Substitutions in a minibinder against a Bacillus DUF3846 domain-containing protein

The binder covered a patch of strands and adjoining loops on a DUF3846 domain-containing protein from Bacillus. Tyrosine and leucine side chains lay there among acidic residues and a few arginines. The 91-residue starting design met this surface with its first two helices.

Target sequence: MKIKKINWISQEASEAEVIVTDGELEIMCFAQPLNYLKENELLEPIYCLDVSDLVKAELSEYRIEKLDDNFSYSFLGQLIDKRDEKVKVGGLLLELGYNIPGDINEGDFISFNCQRLDIY

Starting binder sequence: SIRRRWLRRMAIKKLRQIFRARNEEDPDAFDRAANRASIMLMRLGVVDAEEVRAAKEGGRKALLELLKEKVYAAVEDEEERRLYEEALAEQ

Modelled complex:
């Protein structure tokens, strides 16, 4: 993953909207503080805030849908780390703050929403 | 706010990841999790950069003890206390 674009909200507060890409998919993230420059590699997962509506998916594919507000997303991705709640969406790595239900296991595809994506 | 509550819960999660990192193949797993926990705790206002730097100079054990102390100081409700105690049990 890499930093594609930085749109400063406040340079004084080190607060920015950041476009992160895997080369094919893009997502808008929030950063405060922003510790990256354009084209820097992002090796840490992208953090999902306020995850909801998490269910096991019927389809084994990657999907990203930006919802009508500024930061909310709907995802379809693969659970790759149940203990640390890591999900792969193409080449994007997401970390959820959400307990994975007992009947969902690593390798399963899941659908979920989040209100914002943050990078640190 | 939602962001502060989320930060508290994520800091507890990072503490669990630090405990597990001692037994993992990835040599950098400890430092990555510890650095993220430190940033989250600084955002919460329970620690400052000088304290973190001083603890880092004392080695990984000193840093871990600081992070355990500051996560405890940050938790606000019974569910967060329960999650913190569960994290310590994995130590």

All structures and binding outcomes here were predicted by a model, and experiments might show something different. Each variant was made from the best design so far, called the parent, and compared with it. Substitutions were always in the binder.

1. Changing lysine 13 to arginine, in helix 1, gave a far better predicted binder. Lys13 had formed salt bridges with target Glu85 and Glu95 and hydrogen bonds to the backbone of Asp84 and Leu96. Arg13 kept the Glu85 bridge, lay against target Gly97 and hydrogen-bonded to Asn99. Its longer reach and broad charged group may have suited this acidic patch. The variant became the parent.

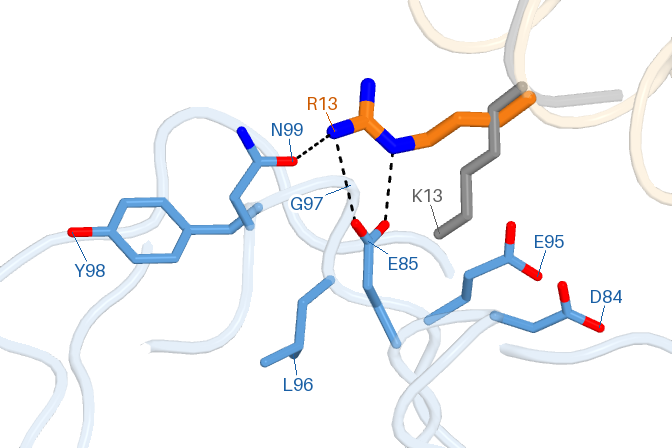
Lysine 13 to arginine near target Glu85, Glu95 and Asn99, with the old side chain gray, the new one orange and target residues blue. Throughout, dashed lines are the polar contacts of just the one model drawn; the text follows the consensus of the predictions, so the two can differ.

2. With arginine 36 to asparagine, in helix 2, the variant scored far below the parent. Arg36 had rested against target Glu44 and Tyr120 and hydrogen-bonded to the Tyr120 backbone. The model could not place the variant reliably, so it remained an inference that a short polar side chain covered this site poorly.

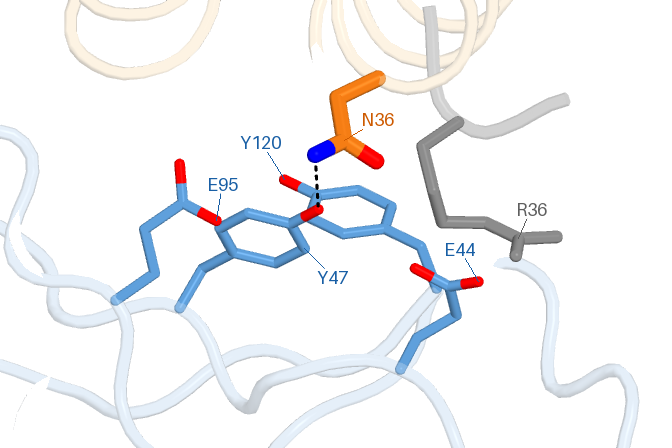
Arginine 36 to asparagine, with target Glu44, Tyr47 and Tyr120.

3. Arginine 3 to glutamate and arginine 43 to lysine together made the design far more likely to bind, by the model. In helix 1, Arg3 had no stable partner in the parent, whereas Glu3 formed a salt bridge with target Arg116, despite lying near Asp118. In helix 2, Lys43 kept the hydrogen bond to target Gln32 and also reached its backbone. Better charge matching plausibly helped, though neither substitution was tested alone. Both were carried forward.

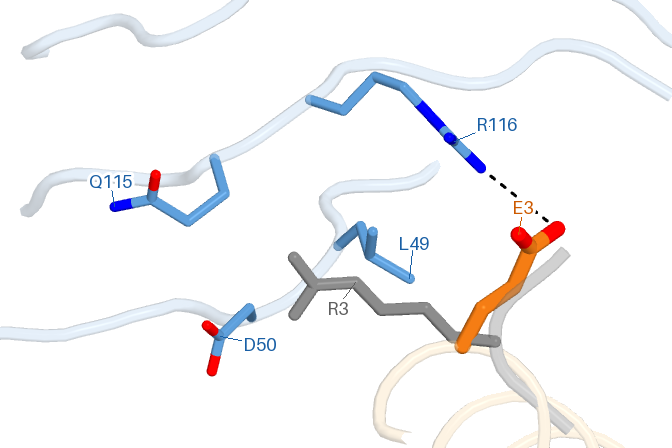
Arginine 3 to glutamate beside target Leu49, Asp50 and Arg116.

4. The variant with tryptophan 6 to arginine and methionine 10 to alanine was a much poorer predicted binder. From helix 1, Trp6 had nestled against target Tyr47, Cys48, Leu49 and Tyr120, hydrogen-bonding to the Cys48 backbone. Arg6 gained a salt bridge with target Asp118 but brought positive charge near Arg116, while Ala10 still touched Tyr47. The new polar contacts probably could not replace the lost hydrophobic bulk.

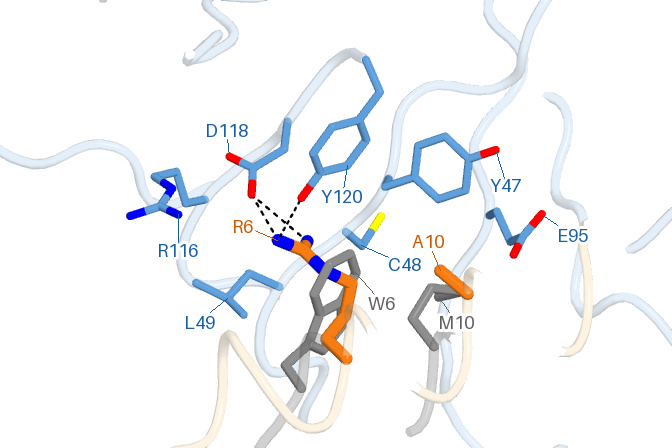
Tryptophan 6 to arginine and methionine 10 to alanine, with target Tyr47, Leu49, Arg116 and Asp118.

5. Tryptophan 6 to phenylalanine, paired with arginine 36 to phenylalanine, scored far below the parent. No trustworthy bound arrangement emerged. Phenylalanine could not have supplied the side-chain hydrogen bonds that either original residue made to the target backbone, but the blame could not be divided between the positions.

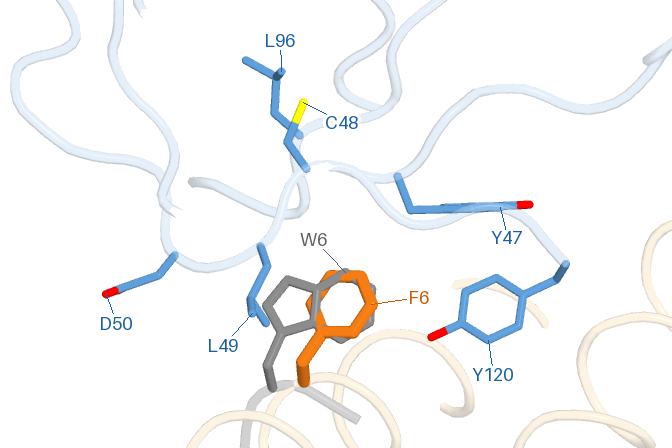
Tryptophan 6 to phenylalanine among target Tyr47, Cys48, Leu49 and Tyr120.

6. Arginine 36 to isoleucine left the design much less likely to bind, by the model. Ile36 still touched target Glu44, Tyr47 and Tyr120, but lacked arginine's salt bridge to Glu44 and its hydrogen bonds to target Tyr36 and the Tyr120 backbone. Binder Lys43 also lost a hydrogen bond to target Gln32. In this parent, nonpolar contact apparently did not compensate.

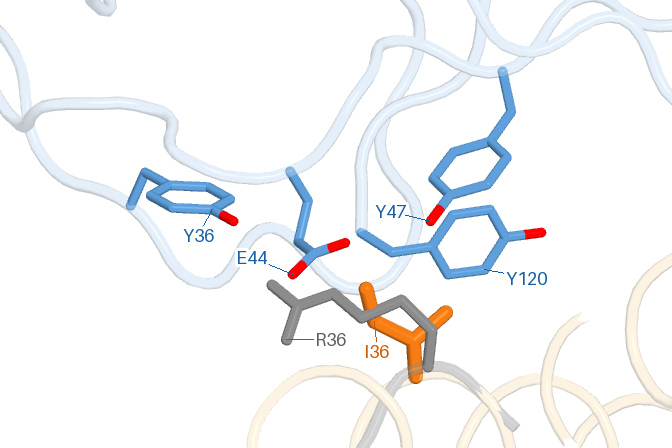
Arginine 36 to isoleucine, with target Tyr36, Glu44, Tyr47 and Tyr120.

7. Changing arginine 13 to lysine produced a poorer predicted binder. Lys13 recovered its original contacts, including the salt bridge to target Glu95, and gave up those with Gly97 and Asn99. This agreed with the first variant and suggested that side-chain shape mattered here as well as charge.

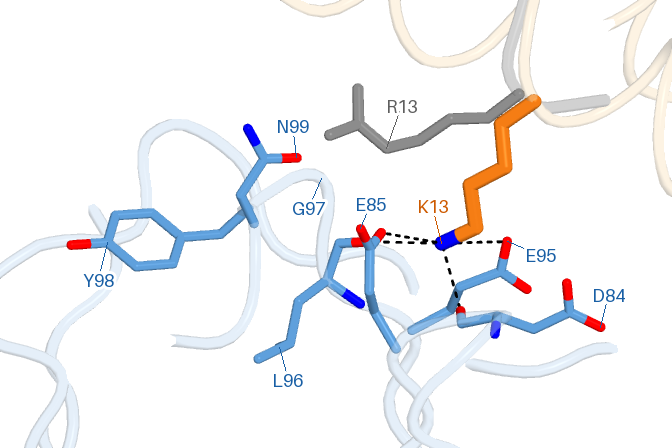
Arginine 13 to lysine near target Glu85, Glu95, Gly97 and Asn99.

8. Alanine 33 to leucine, in helix 2, scored below the parent. Neither side chain touched the target consistently. Binder Gln17 gained a hydrogen bond to target Asp84, but binder Arg36 lost its bridge to target Glu44, and binder Arg13 lost contact with target Gly97 and Asn99. The larger leucine may have disturbed Arg36, a helical turn away.

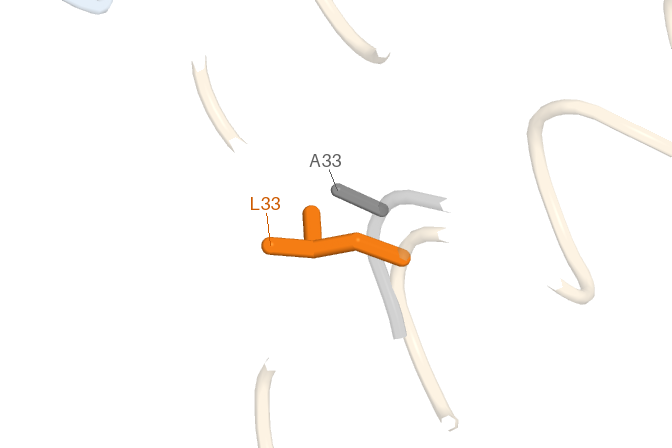
Alanine 33 to leucine, with no target residue near enough to draw.

9. A far poorer predicted binder came from glutamate 3 to arginine with lysine 14 to arginine. At position 3, attraction to target Arg116 gave way to neighboring positive charges. Arg14, also in helix 1, kept the bridge to target Glu95 but lost lysine's hydrogen bond to Tyr47. Either change could have contributed, and new contacts from binder Arg9 to target Glu85 and Asn99 did not offset them.

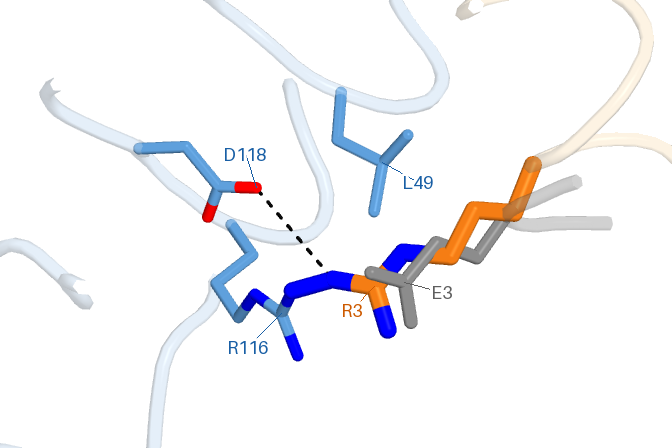
Glutamate 3 to arginine beside target Leu49, Arg116 and Asp118.

10. Arginine 13 to valine plus arginine 20 to methionine scored far below the parent. Val13 only grazed target Glu85 and Glu95. Met20 stayed against target Arg83, relieving a like-charge pairing, but could not form the salt bridge to Asp84. Removing both charges probably left helix 1 poorly matched to the acidic patch.

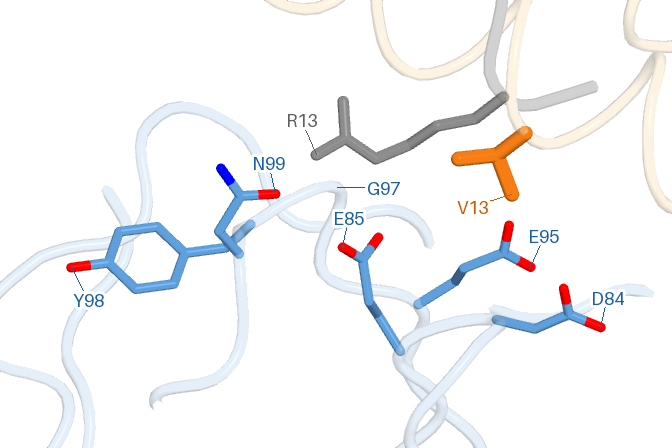
Arginine 13 to valine, with target Asp84, Glu85 and Glu95.

11. With arginine 36 to valine and methionine 40 to leucine, the design was far less likely to bind, by the model. Both new helix 2 side chains met target Tyr120, and Val36 also met Glu44, but neither reached Tyr47. Arginine's polar contacts disappeared too, suggesting that the shorter pair left too much of this surface unengaged.

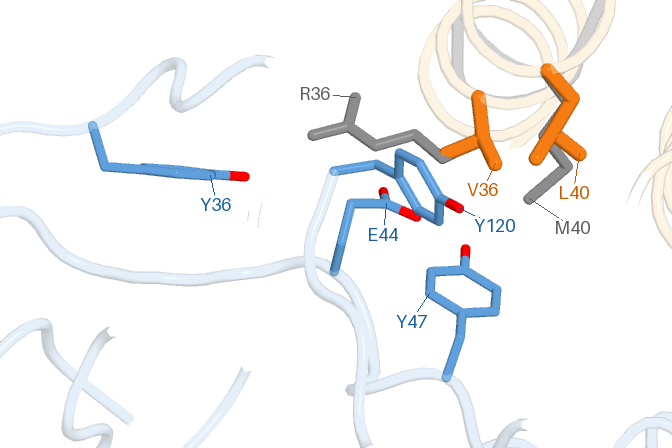
Arginine 36 to valine and methionine 40 to leucine near target Glu44, Tyr47 and Tyr120.

12. Glutamate 25 to glycine scored about level with the parent. This loop position had no lasting target contact with either residue, which probably explained its tolerance. The substitution was not kept.

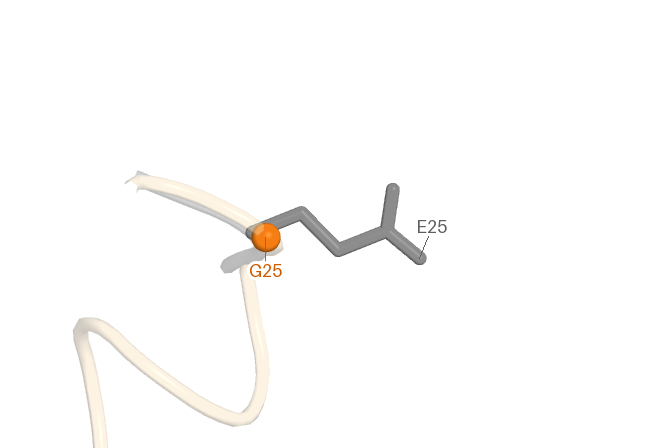
Glutamate 25 to glycine, with no target residue within drawing distance.

13. Combining alanine 33 to leucine with arginine 36 to isoleucine gave a better predicted binder. Leu33 brushed target Glu44, and Ile36 sat against Glu44 and Tyr120. In helix 1, binder Arg9 gained packing and a backbone hydrogen bond with target Tyr98, while binder Arg13 gained a hydrogen bond to the target Asp84 backbone. Each substitution alone had scored below this same parent, so the benefit depended on the pair, perhaps through a small shift in how the binder sat. This variant became the parent.

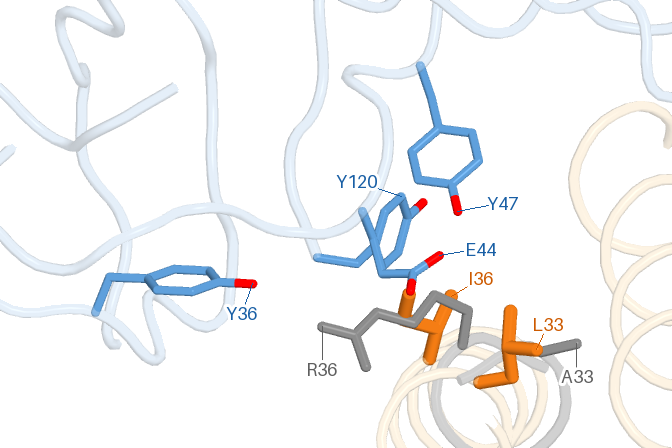
Alanine 33 to leucine and arginine 36 to isoleucine, with target Glu44, Tyr47 and Tyr120.

14. Methionine 10 to alanine with glutamine 17 to leucine scored far below the parent. Ala10 lost methionine's contacts with target Tyr47 and Glu95. Further along helix 1, Leu17 hardly reached target Asp84, to which glutamine had hydrogen-bonded. Binder Arg9 also let go of target Tyr98. Lost bulk and lost polarity were both plausible causes.

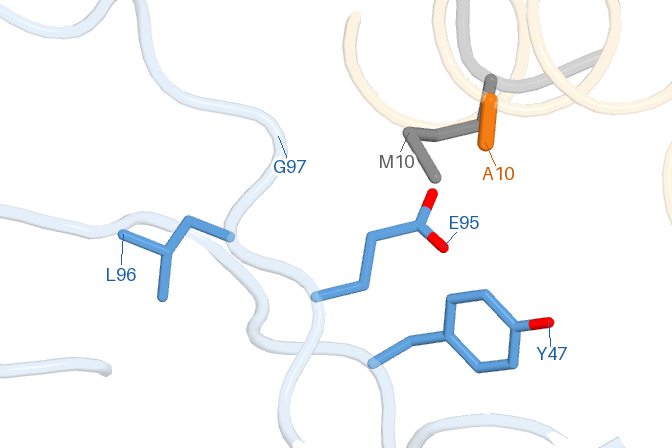
Methionine 10 to alanine beside target Tyr47 and Glu95.

15. Isoleucine 36 to valine and lysine 43 to methionine made binding much less likely, by the model. Val36 retained target Glu44 and Tyr120 as neighbors. Met43 stayed on Tyr120 but lost the hydrogen bond to the target Gln32 backbone, and binder Arg9 again parted from target Tyr98. These losses may have compounded the smaller size of valine.

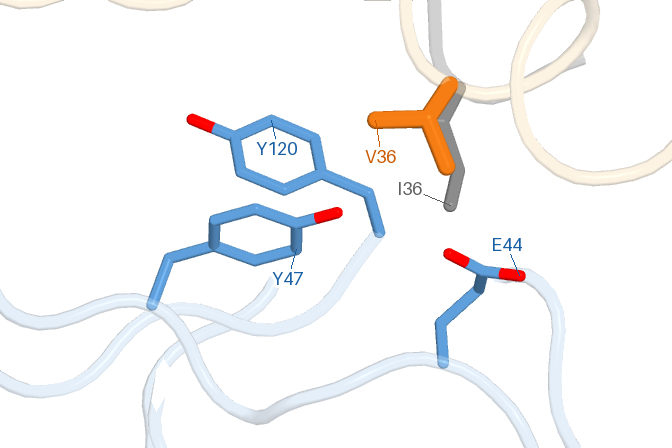
Isoleucine 36 to valine near target Glu44, Tyr47 and Tyr120.

16. Lysine 43 to isoleucine yielded a poorer predicted binder. Ile43 preserved the contact with target Tyr120 but could not hydrogen-bond to the Gln32 backbone, and binder Leu83 lost touch with target Tyr98. Position 43 therefore seemed to benefit from a polar tip.

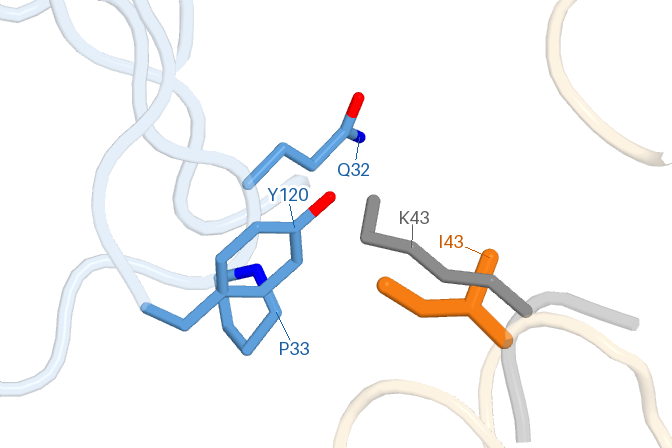
Lysine 43 to isoleucine, with target Gln32, Pro33 and Tyr120.

The best design overall was variant 13, a far better predicted binder than the start, with a confidently modelled interface. It carried arginine 3 to glutamate, lysine 13 to arginine, alanine 33 to leucine, arginine 36 to isoleucine and arginine 43 to lysine.

Final binder sequence: SIERRWLRRMAIRKLRQIFRARNEEDPDAFDRLANIASIMLMKLGVVDAEEVRAAKEGGRKALLELLKEKVYAAVEDEEERRLYEEALAEQ

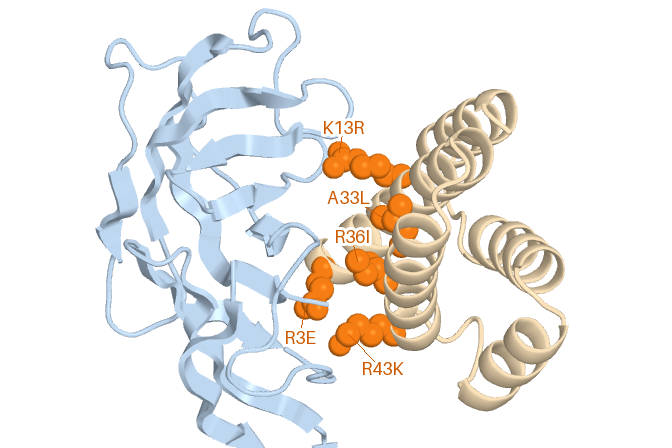
The final complex, with the target pale blue, the binder pale orange and side chains that differ from the start as orange spheres.

On binder helix 1, the predictions favored bulky Trp6 and Met10 over the surface around target Tyr47, flanked by matched charges. Binder Glu3 faced target Arg116, while binder Arg13, Lys14, Gln17 and Arg20 met the acidic patch of target Asp84, Glu85 and Glu95. Of these preferences, only arginine over lysine at position 13 was tested in isolation.

On helix 2, the predictions favored Ile36 and Met40 against target Tyr120, with a hydrogen-bond donor such as Lys43 reaching target Gln32. Isoleucine at 36 was preferred only alongside binder Leu33; otherwise arginine scored best there. The changes to avoid, by the model, were shrinking the central hydrophobic side chains, placing positive charge beside target Arg116, and putting nonpolar residues in place of those that bonded to the acidic patch or to target Gln32.